Point mutations in a nanobody against a bacterial ABM domain protein

The target was a bacterial ABM domain-containing protein: MIIITASFISPSAKRADIITLCSEHSARSRAEPGCISHHIHADCDDPGRLFFHEEWQDEAAVAAHFAVPESGDFVKRLAVLVGERPEINLYRAEAVSMAELG

The starting binder was this nanobody (VHH): QVQLVESGGGMVQPGGSLRLSCAASGFTIGDYLTSWVRRAPGKGPEWVSSIMARSTRTLYADSVKGRFTISRDNAKNTLYLQMNSLKPEDTALYYCAKVDLSPNKYTTDWGQGTQVTVSS

Structure prediction before any mutation:
Amino acid sequence: MIIITASFISPSAKRADIITLCSEHSARSRAEPGCISHHIHADCDDPGRLFFHEEWQDEAAVAAHFAVPESGDFVKRLAVLVGERPEINLYRAEAVSMAELG
Amino acid sequence: QVQLVESGGGMVQPGGSLRLSCAASGFTIGDYLTSWVRRAPGKGPEWVSSIMARSTRTLYADSVKGRFTISRDNAKNTLYLQMNSLKPEDTALYYCAKVDLSPNKYTTDWGQGTQVTVSS
Repeated sequence: MIIITASFISPSAKRADIITLCSEHSARSRAEPGCISHHIHADCDDPGRLFFHEEWQDEAAVAAHFAVPESGDFVKRLAVLVGERPEINLYRAEAVSMAELG
Repeated sequence: QVQLVESGGGMVQPGGSLRLSCAASGFTIGDYLTSWVRRAPGKGPEWVSSIMARSTRTLYADSVKGRFTISRDNAKNTLYLQMNSLKPEDTALYYCAKVDLSPNKYTTDWGQGTQVTVSS
């Protein structure tokens, strides 16, 4: 499983447009093969800070997602509204049970 | 300036073969995740294949496994897609994409595409 995260500050003047754009991107991405989950979140302590959390089945699903033109267009449009290109982080992850830890 | 120029498309009968090329300029093709994506008439983009940065590792969509082969020639700075056993459902505009995650900022560049038409 691959986890992708991104966090950025939404300027208040652009926030509604940014949330709409991000929600549309998440909805489109959830329909892609191998997408387990894809959601935009707001920080309850700092509502201007937005956070993507994405879970993808494997590297092939991620490679496919990154090659989709609509995803590239999304990031370009988001960067204009935010004023910078958000940093993304990728993690290879494996679920563990509490029994495995104990 | 980053440029990607696809070629090698054309009309072919079912069962036939084509080799697509993607000539890269403005960057070293082996340093990036590079991919083939196709768009059939009236449909959204469909990822076909990728070759990993600084690696020989390749990835394929299930619909093309065993029929298509992605490869890279670093000396010619060119990405290839060898397409065998072509089917009418492979008819699409094929384009290559450069994916850059360094330094953890996602950007893409893609070319204009080359048309592949599979029909009798």

The site comprised a mostly helical stretch of the target from E59 to K76 and a loop from R85 to I88. The nanobody's framework lay against target A60, A63, A64, A67, P69, E70 and D73, while CDR3 covered F66 and reached the loop. Numbering runs sequentially along each chain and follows no antibody scheme.

All structures and outcomes here were predicted computationally, and none was checked at the bench. Each variant was built on, and compared with, the best design so far, which I call the template.

Per the model, binding after T108D in CDR3 moved downward. The threonine had only grazed target F66, G72 and K76, and with aspartate there was no reliable placement of the binder. A carboxylate is costly to strip of water, which may have outweighed any attraction to K76.

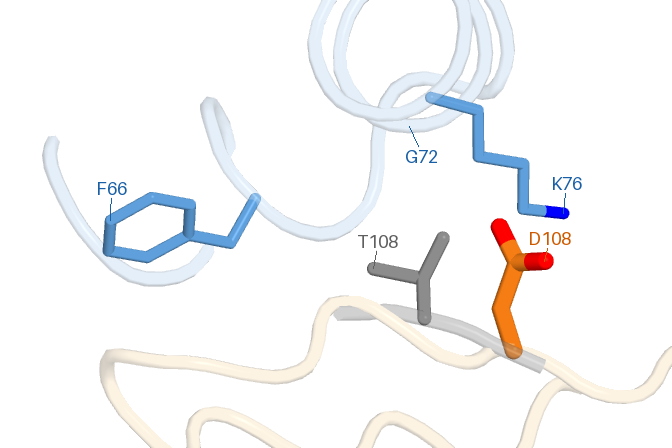
T108D, with the old side chain in gray, the new one in orange, and target F66, G72 and K76 in blue. Throughout, dashed lines are the polar contacts of just the one model drawn; the text counts only contacts that most of the models share.

For the S50I variant, binding probably deteriorated. This CDR2 serine had sat just within reach of target A63, and the variant gave no trustworthy pose. A bulky, branched side chain may have been hard to accommodate there.

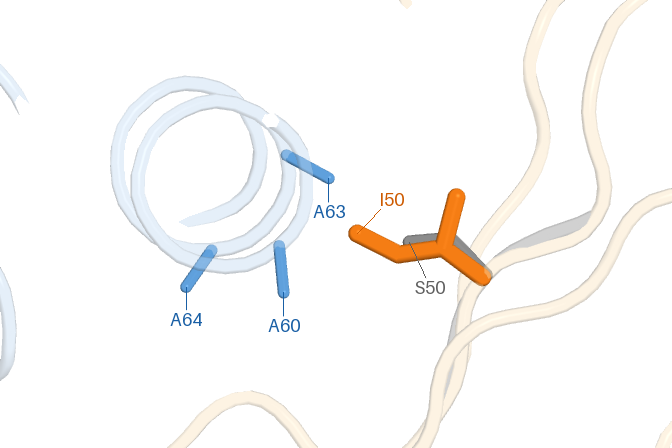
S50I laid onto the earlier design's pose, with target A60, A63 and A64.

The complex bearing N104V was likely looser than the template's. This CDR3 asparagine had rested on target E87 and made a backbone-to-backbone hydrogen bond with I88, whereas valine merely brushed R85. Binder T108 gained a hydrogen bond to the target F66 backbone, but binder Y106 lost its contact with S71 and its bond to G72, and binder T107 left R85. The mutation seemed to shift the surrounding CDR3.

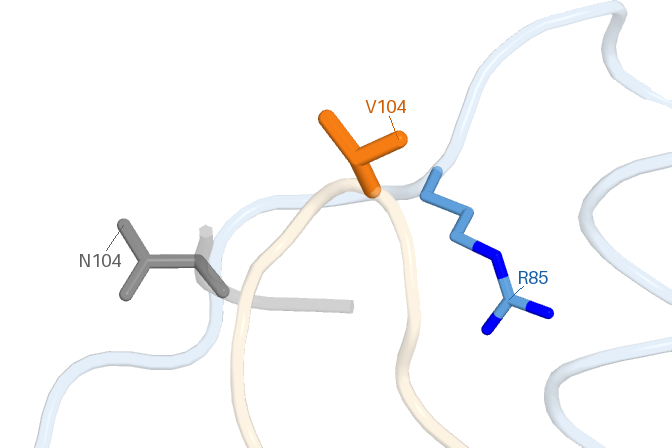
N104V near target R85, with the old binder laid onto the new pose.

Consider L33M, in CDR1: predicted affinity was raised, and this became the template. Both side chains lay against target A63, but with methionine, binder V99 also reached target A67. A flexible, unbranched side chain perhaps let this hydrophobic patch settle more closely.

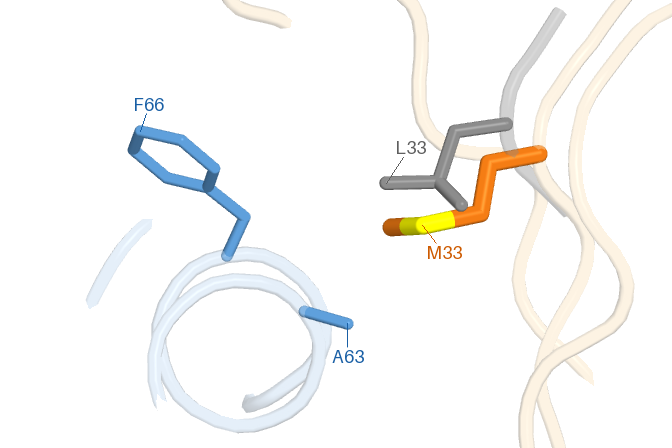
L33M with target A63 and F66.

With Y106R, predicted binding weakened sharply. This CDR3 tyrosine had nestled among target F66, S71, G72, V75 and I88, hydrogen bonding to the backbone of F66 and G72, while its own backbone bonded to R85. The arginine variant could not be placed with confidence, plausibly because a charged group suited that largely nonpolar pocket poorly.

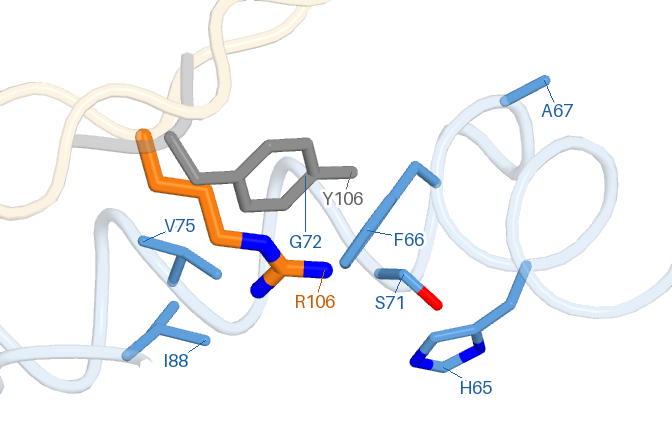
Y106R with target F66, S71, G72, V75 and I88.

Modelled binding after R57K in CDR2 moved neither up nor down to speak of, so the template kept arginine. Both residues formed a salt bridge with target E59, suggesting that either positive group would serve.

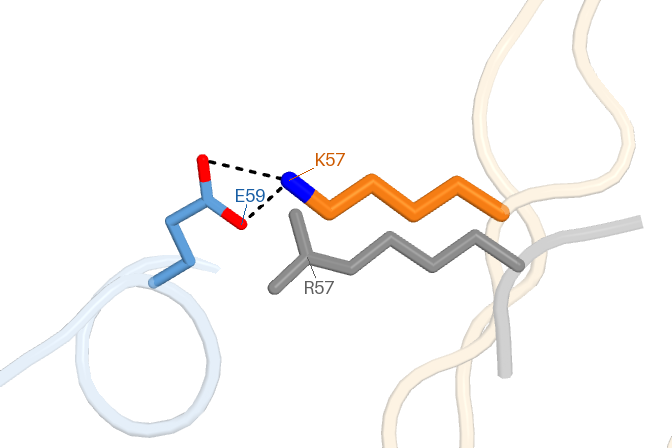
R57K with target E59.

For the L101K variant, binding probably deteriorated a great deal. The CDR3 leucine had leaned on target F66, and lysine left the binding mode uncertain. Putting a charge where a hydrophobic side chain had covered the phenylalanine was the likely cost.

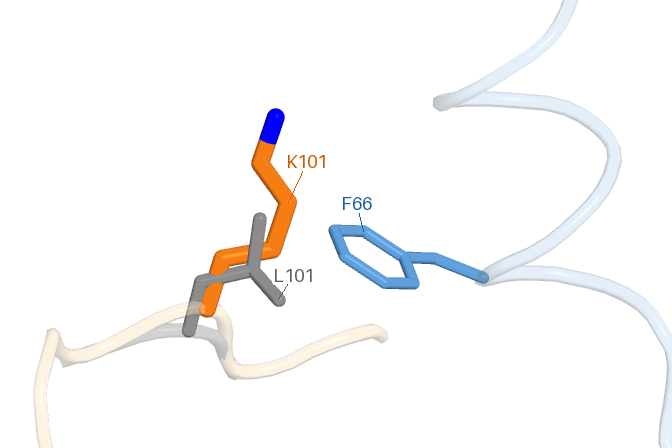
L101K with target F66.

The complex bearing Y106S was likely far looser than the template's. No dependable pose emerged. Serine has a hydroxyl too, but was presumably much too short to fill the tyrosine's pocket or reach the backbone of target F66 and G72.

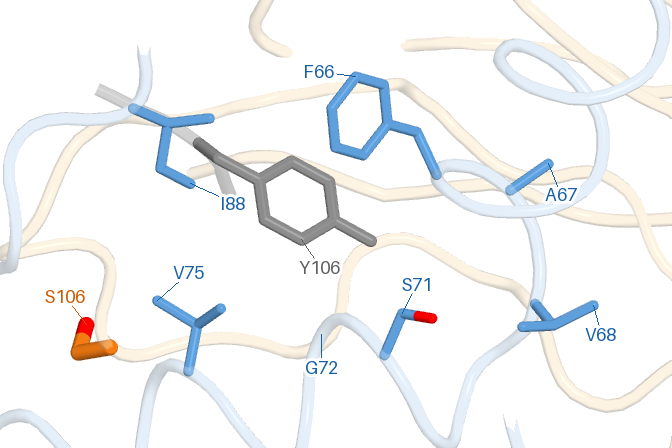
Y106S laid onto the earlier design's pose, with target F66, S71, G72, V75 and I88.

Take T108N: computed affinity rose, and the mutation joined L33M in the template. Where threonine had made only glancing contact, asparagine hydrogen bonded to the backbone of target F66 and V68. The amide's extra reach and hydrogen bonding apparently outweighed the loss of contact between binder P45 and target P69.

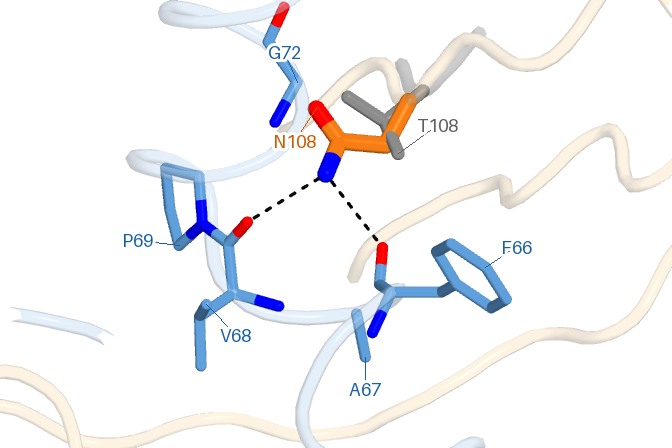
T108N with target F66, A67, V68, P69 and G72.

With Y106R on this updated template, predicted binding again weakened greatly. The tyrosine's network around target F66 and G72 gave way to an unresolved pose, so binder N108 evidently could not compensate.

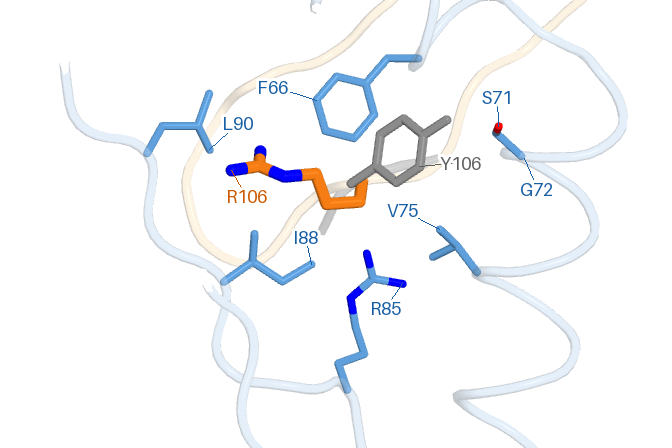
Y106R with target F66, G72, V75, R85 and I88.

Per the model, binding after N108D moved steeply downward. Asparagine had bonded to the backbone of target F66 and V68, while the aspartate variant had no convincing placement. The side chains are nearly the same shape, but aspartate is charged and cannot donate hydrogen bonds, so I suspect this position faced backbone carbonyls.

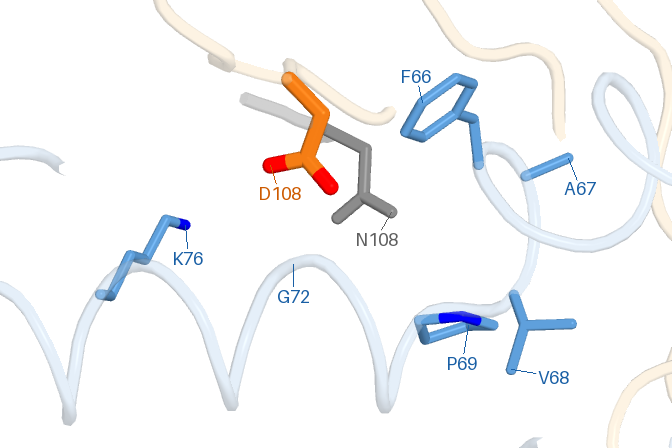
N108D with target F66, V68, G72 and K76.

For the P103D variant, binding probably improved, and it became the template. The CDR3 proline had made no consistent target contact, and aspartate only skimmed E87. Nearby, binder K105 gained contact with target R85 and E87, and binder N104 regained the backbone bond to I88 seen in the starting design, while binder Y95 left target P69. The aspartate's own contact did not explain the gain; removing proline may have freed CDR3 to meet the target loop.

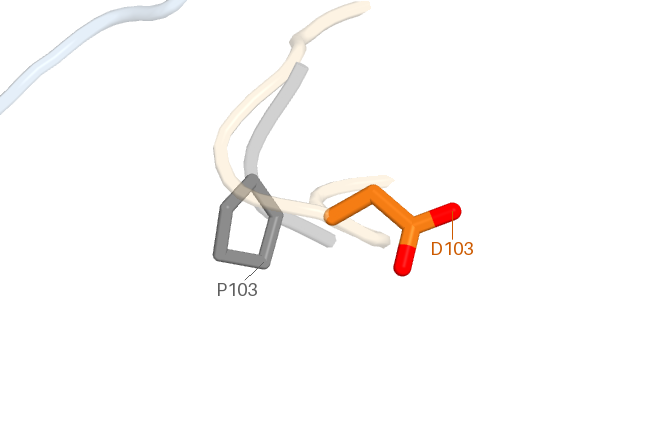
P103D, with no target residue close enough to be drawn.

The complex bearing Y106L was likely looser than the new template's. Leucine still touched target F66, S71 and V75, and its backbone bonded to R85, but the tyrosine's bonds to the F66 and G72 backbone were gone. Target K76 also lost the template's salt bridge with binder D109 and hydrogen bond with the N108 backbone, and binder T107 left R85. Hydrophobic bulk seemed to do only part of the tyrosine's job.

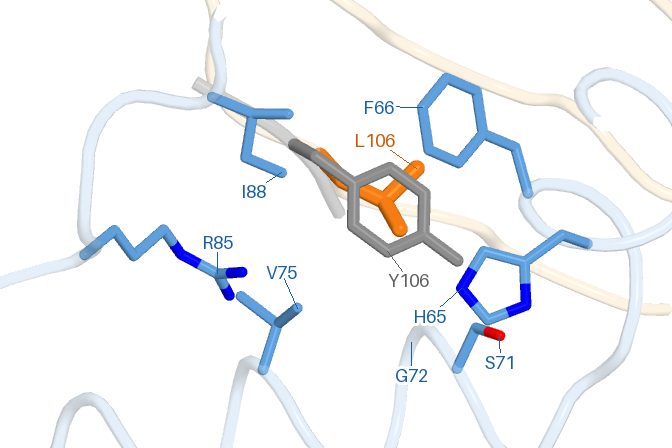
Y106L with target F66, S71, G72, V75 and R85.

Consider Y106V: expected affinity was much lower. Valine touched only target F66 and I88, giving up S71, G72, V75 and the tyrosine's hydrogen bonds. The links from binder N108 and D109 to target K76 went too, as did binder W110's contact with G72. Valine probably filled the pocket even less well than leucine.

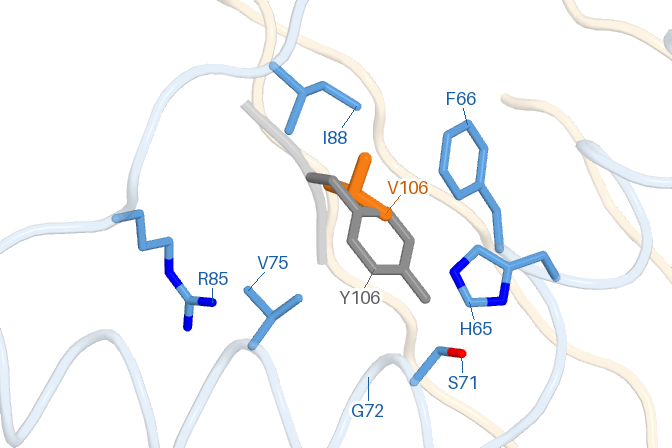
Y106V with target F66, S71, G72, V75 and I88.

With N108T, a return to the starting residue, modelled binding weakened. Hydrogen bonds to target F66, V68 and K76 gave way to faint contacts, and binder D109 lost its salt bridge. Gains elsewhere, including a bond from binder N104 to target E87, apparently did not make up the difference.

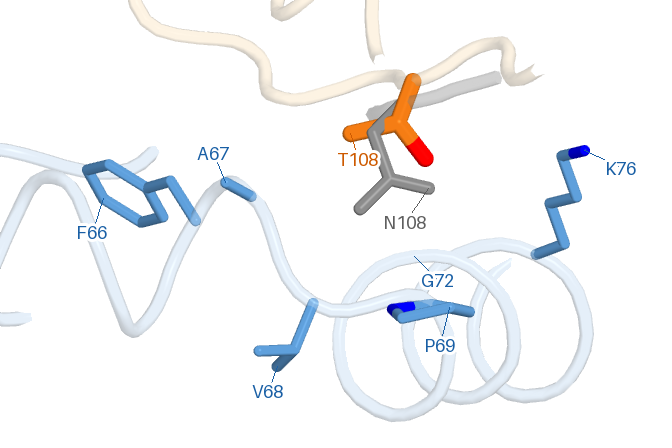
N108T with target F66, V68, G72 and K76.

Computed binding after N108Y moved far downward. The ring spread over target F66 through P69 and G72, and the tyrosine bonded to the A67 backbone. However, the asparagine's bonds vanished, binder D109 parted from K76, and binder W110 came off G72 and D73. The large side chain seemed to win its contacts at its neighbors' expense.

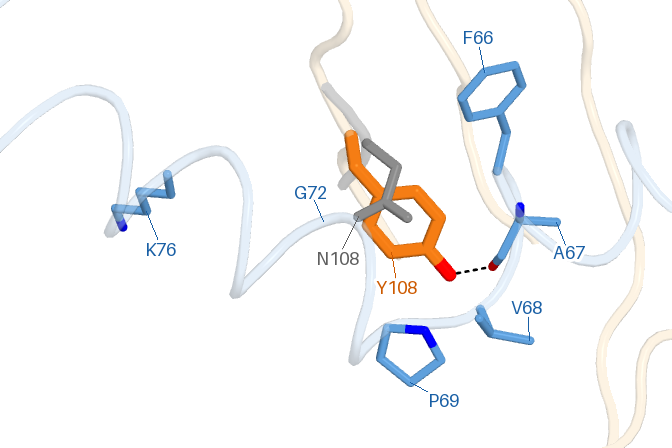
N108Y with target F66, A67, V68, P69 and G72.

For the Y106Q variant, binding probably deteriorated severely. Glutamine kept the bond to the target F66 backbone, touched F66 and V75, and bonded to S71, but no longer engaged G72. Among other shifts, binder N108 lost its bond to V68, and binder K105 and T107 left E87 and R85, respectively. Polar contacts without the ring appeared insufficient.

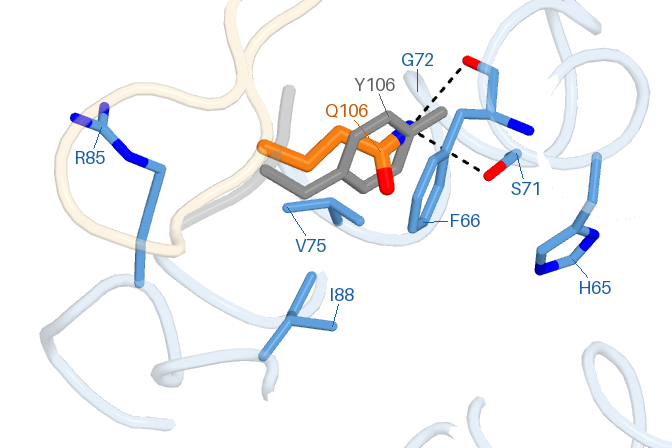
Y106Q with target F66, S71, G72 and V75.

The complex bearing S50I, this time on the current template, was likely far looser. Isoleucine pressed against target A63, which serine had hardly reached, and binder Y95 regained P69, but binder T107 and W110 lost R85 and G72, respectively. The added bulk may have nudged the whole nanobody out of position.

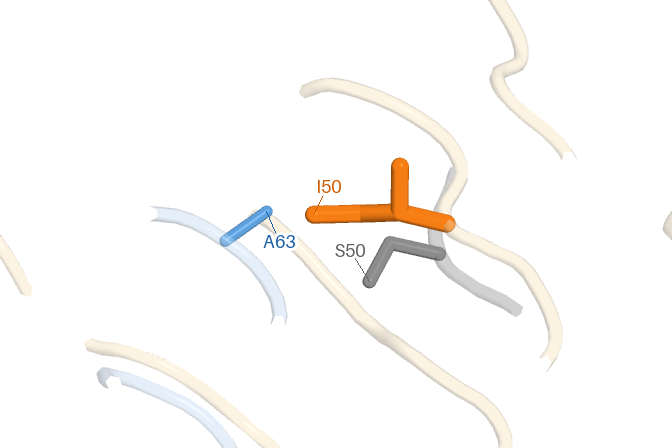
S50I with target A63.

Take V99L, in CDR3: predicted affinity fell a long way. Leucine contacted target F66 and A67 as valine had, but binder M33 lost target A63 and the binder N108 backbone lost K76. One extra carbon was perhaps enough to crowd a snug patch.

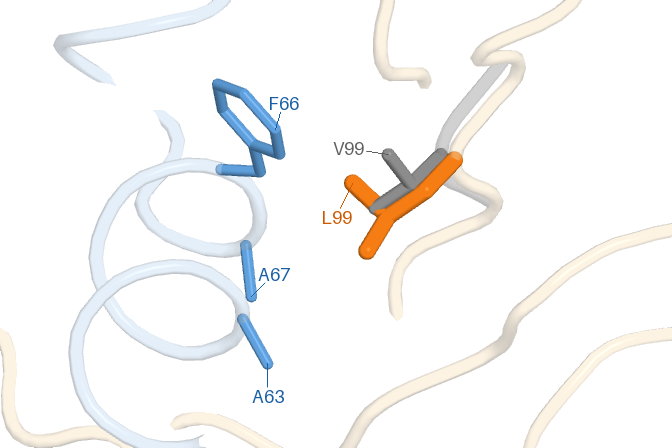
V99L with target A63, F66 and A67.

The best design overall carried L33M, P103D and T108N, and was predicted to bind far better than the start, with a confidently modelled interface: QVQLVESGGGMVQPGGSLRLSCAASGFTIGDYMTSWVRRAPGKGPEWVSSIMARSTRTLYADSVKGRFTISRDNAKNTLYLQMNSLKPEDTALYYCAKVDLSDNKYTNDWGQGTQVTVSS

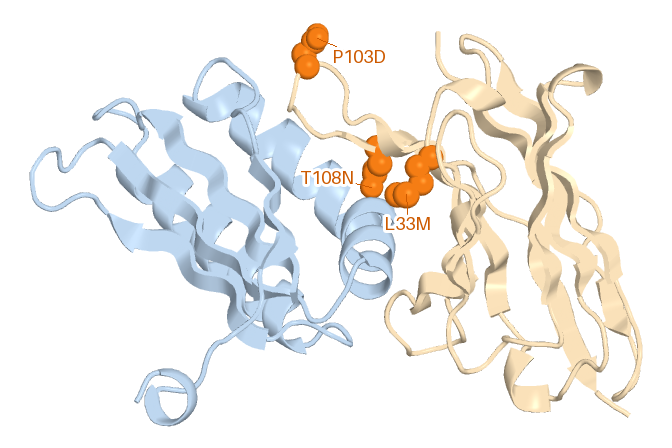
The whole final complex, with the target in pale blue, the binder in pale orange, and side chains that differ from the start as orange spheres.

For this target, the predictions favored a CDR3 that both covered target F66 and hydrogen bonded to the backbone around it. That meant tyrosine at binder 106, combining a ring with a polar tip, and asparagine at 108, a compact neutral donor. Around them, the favored binder residues were a hydrophobic leucine at 101, valine rather than leucine at 99, methionine at 33 and a small serine at 50. Along the target's R85 to I88 loop, they were asparagine at 104 and aspartate rather than proline at 103.

At the edges, binder R57, R39 and D109 paired with target E59, E70 and K76, and binder W47 and W110 lay against the helical surface. Of these only 57 was varied, and lysine did about as well there. The predictions argued against aspartate at 108, positive charge at 101 or 106, smaller side chains at 106, and extra bulk at 50, 99 or 108, even where the larger residue made new contacts of its own.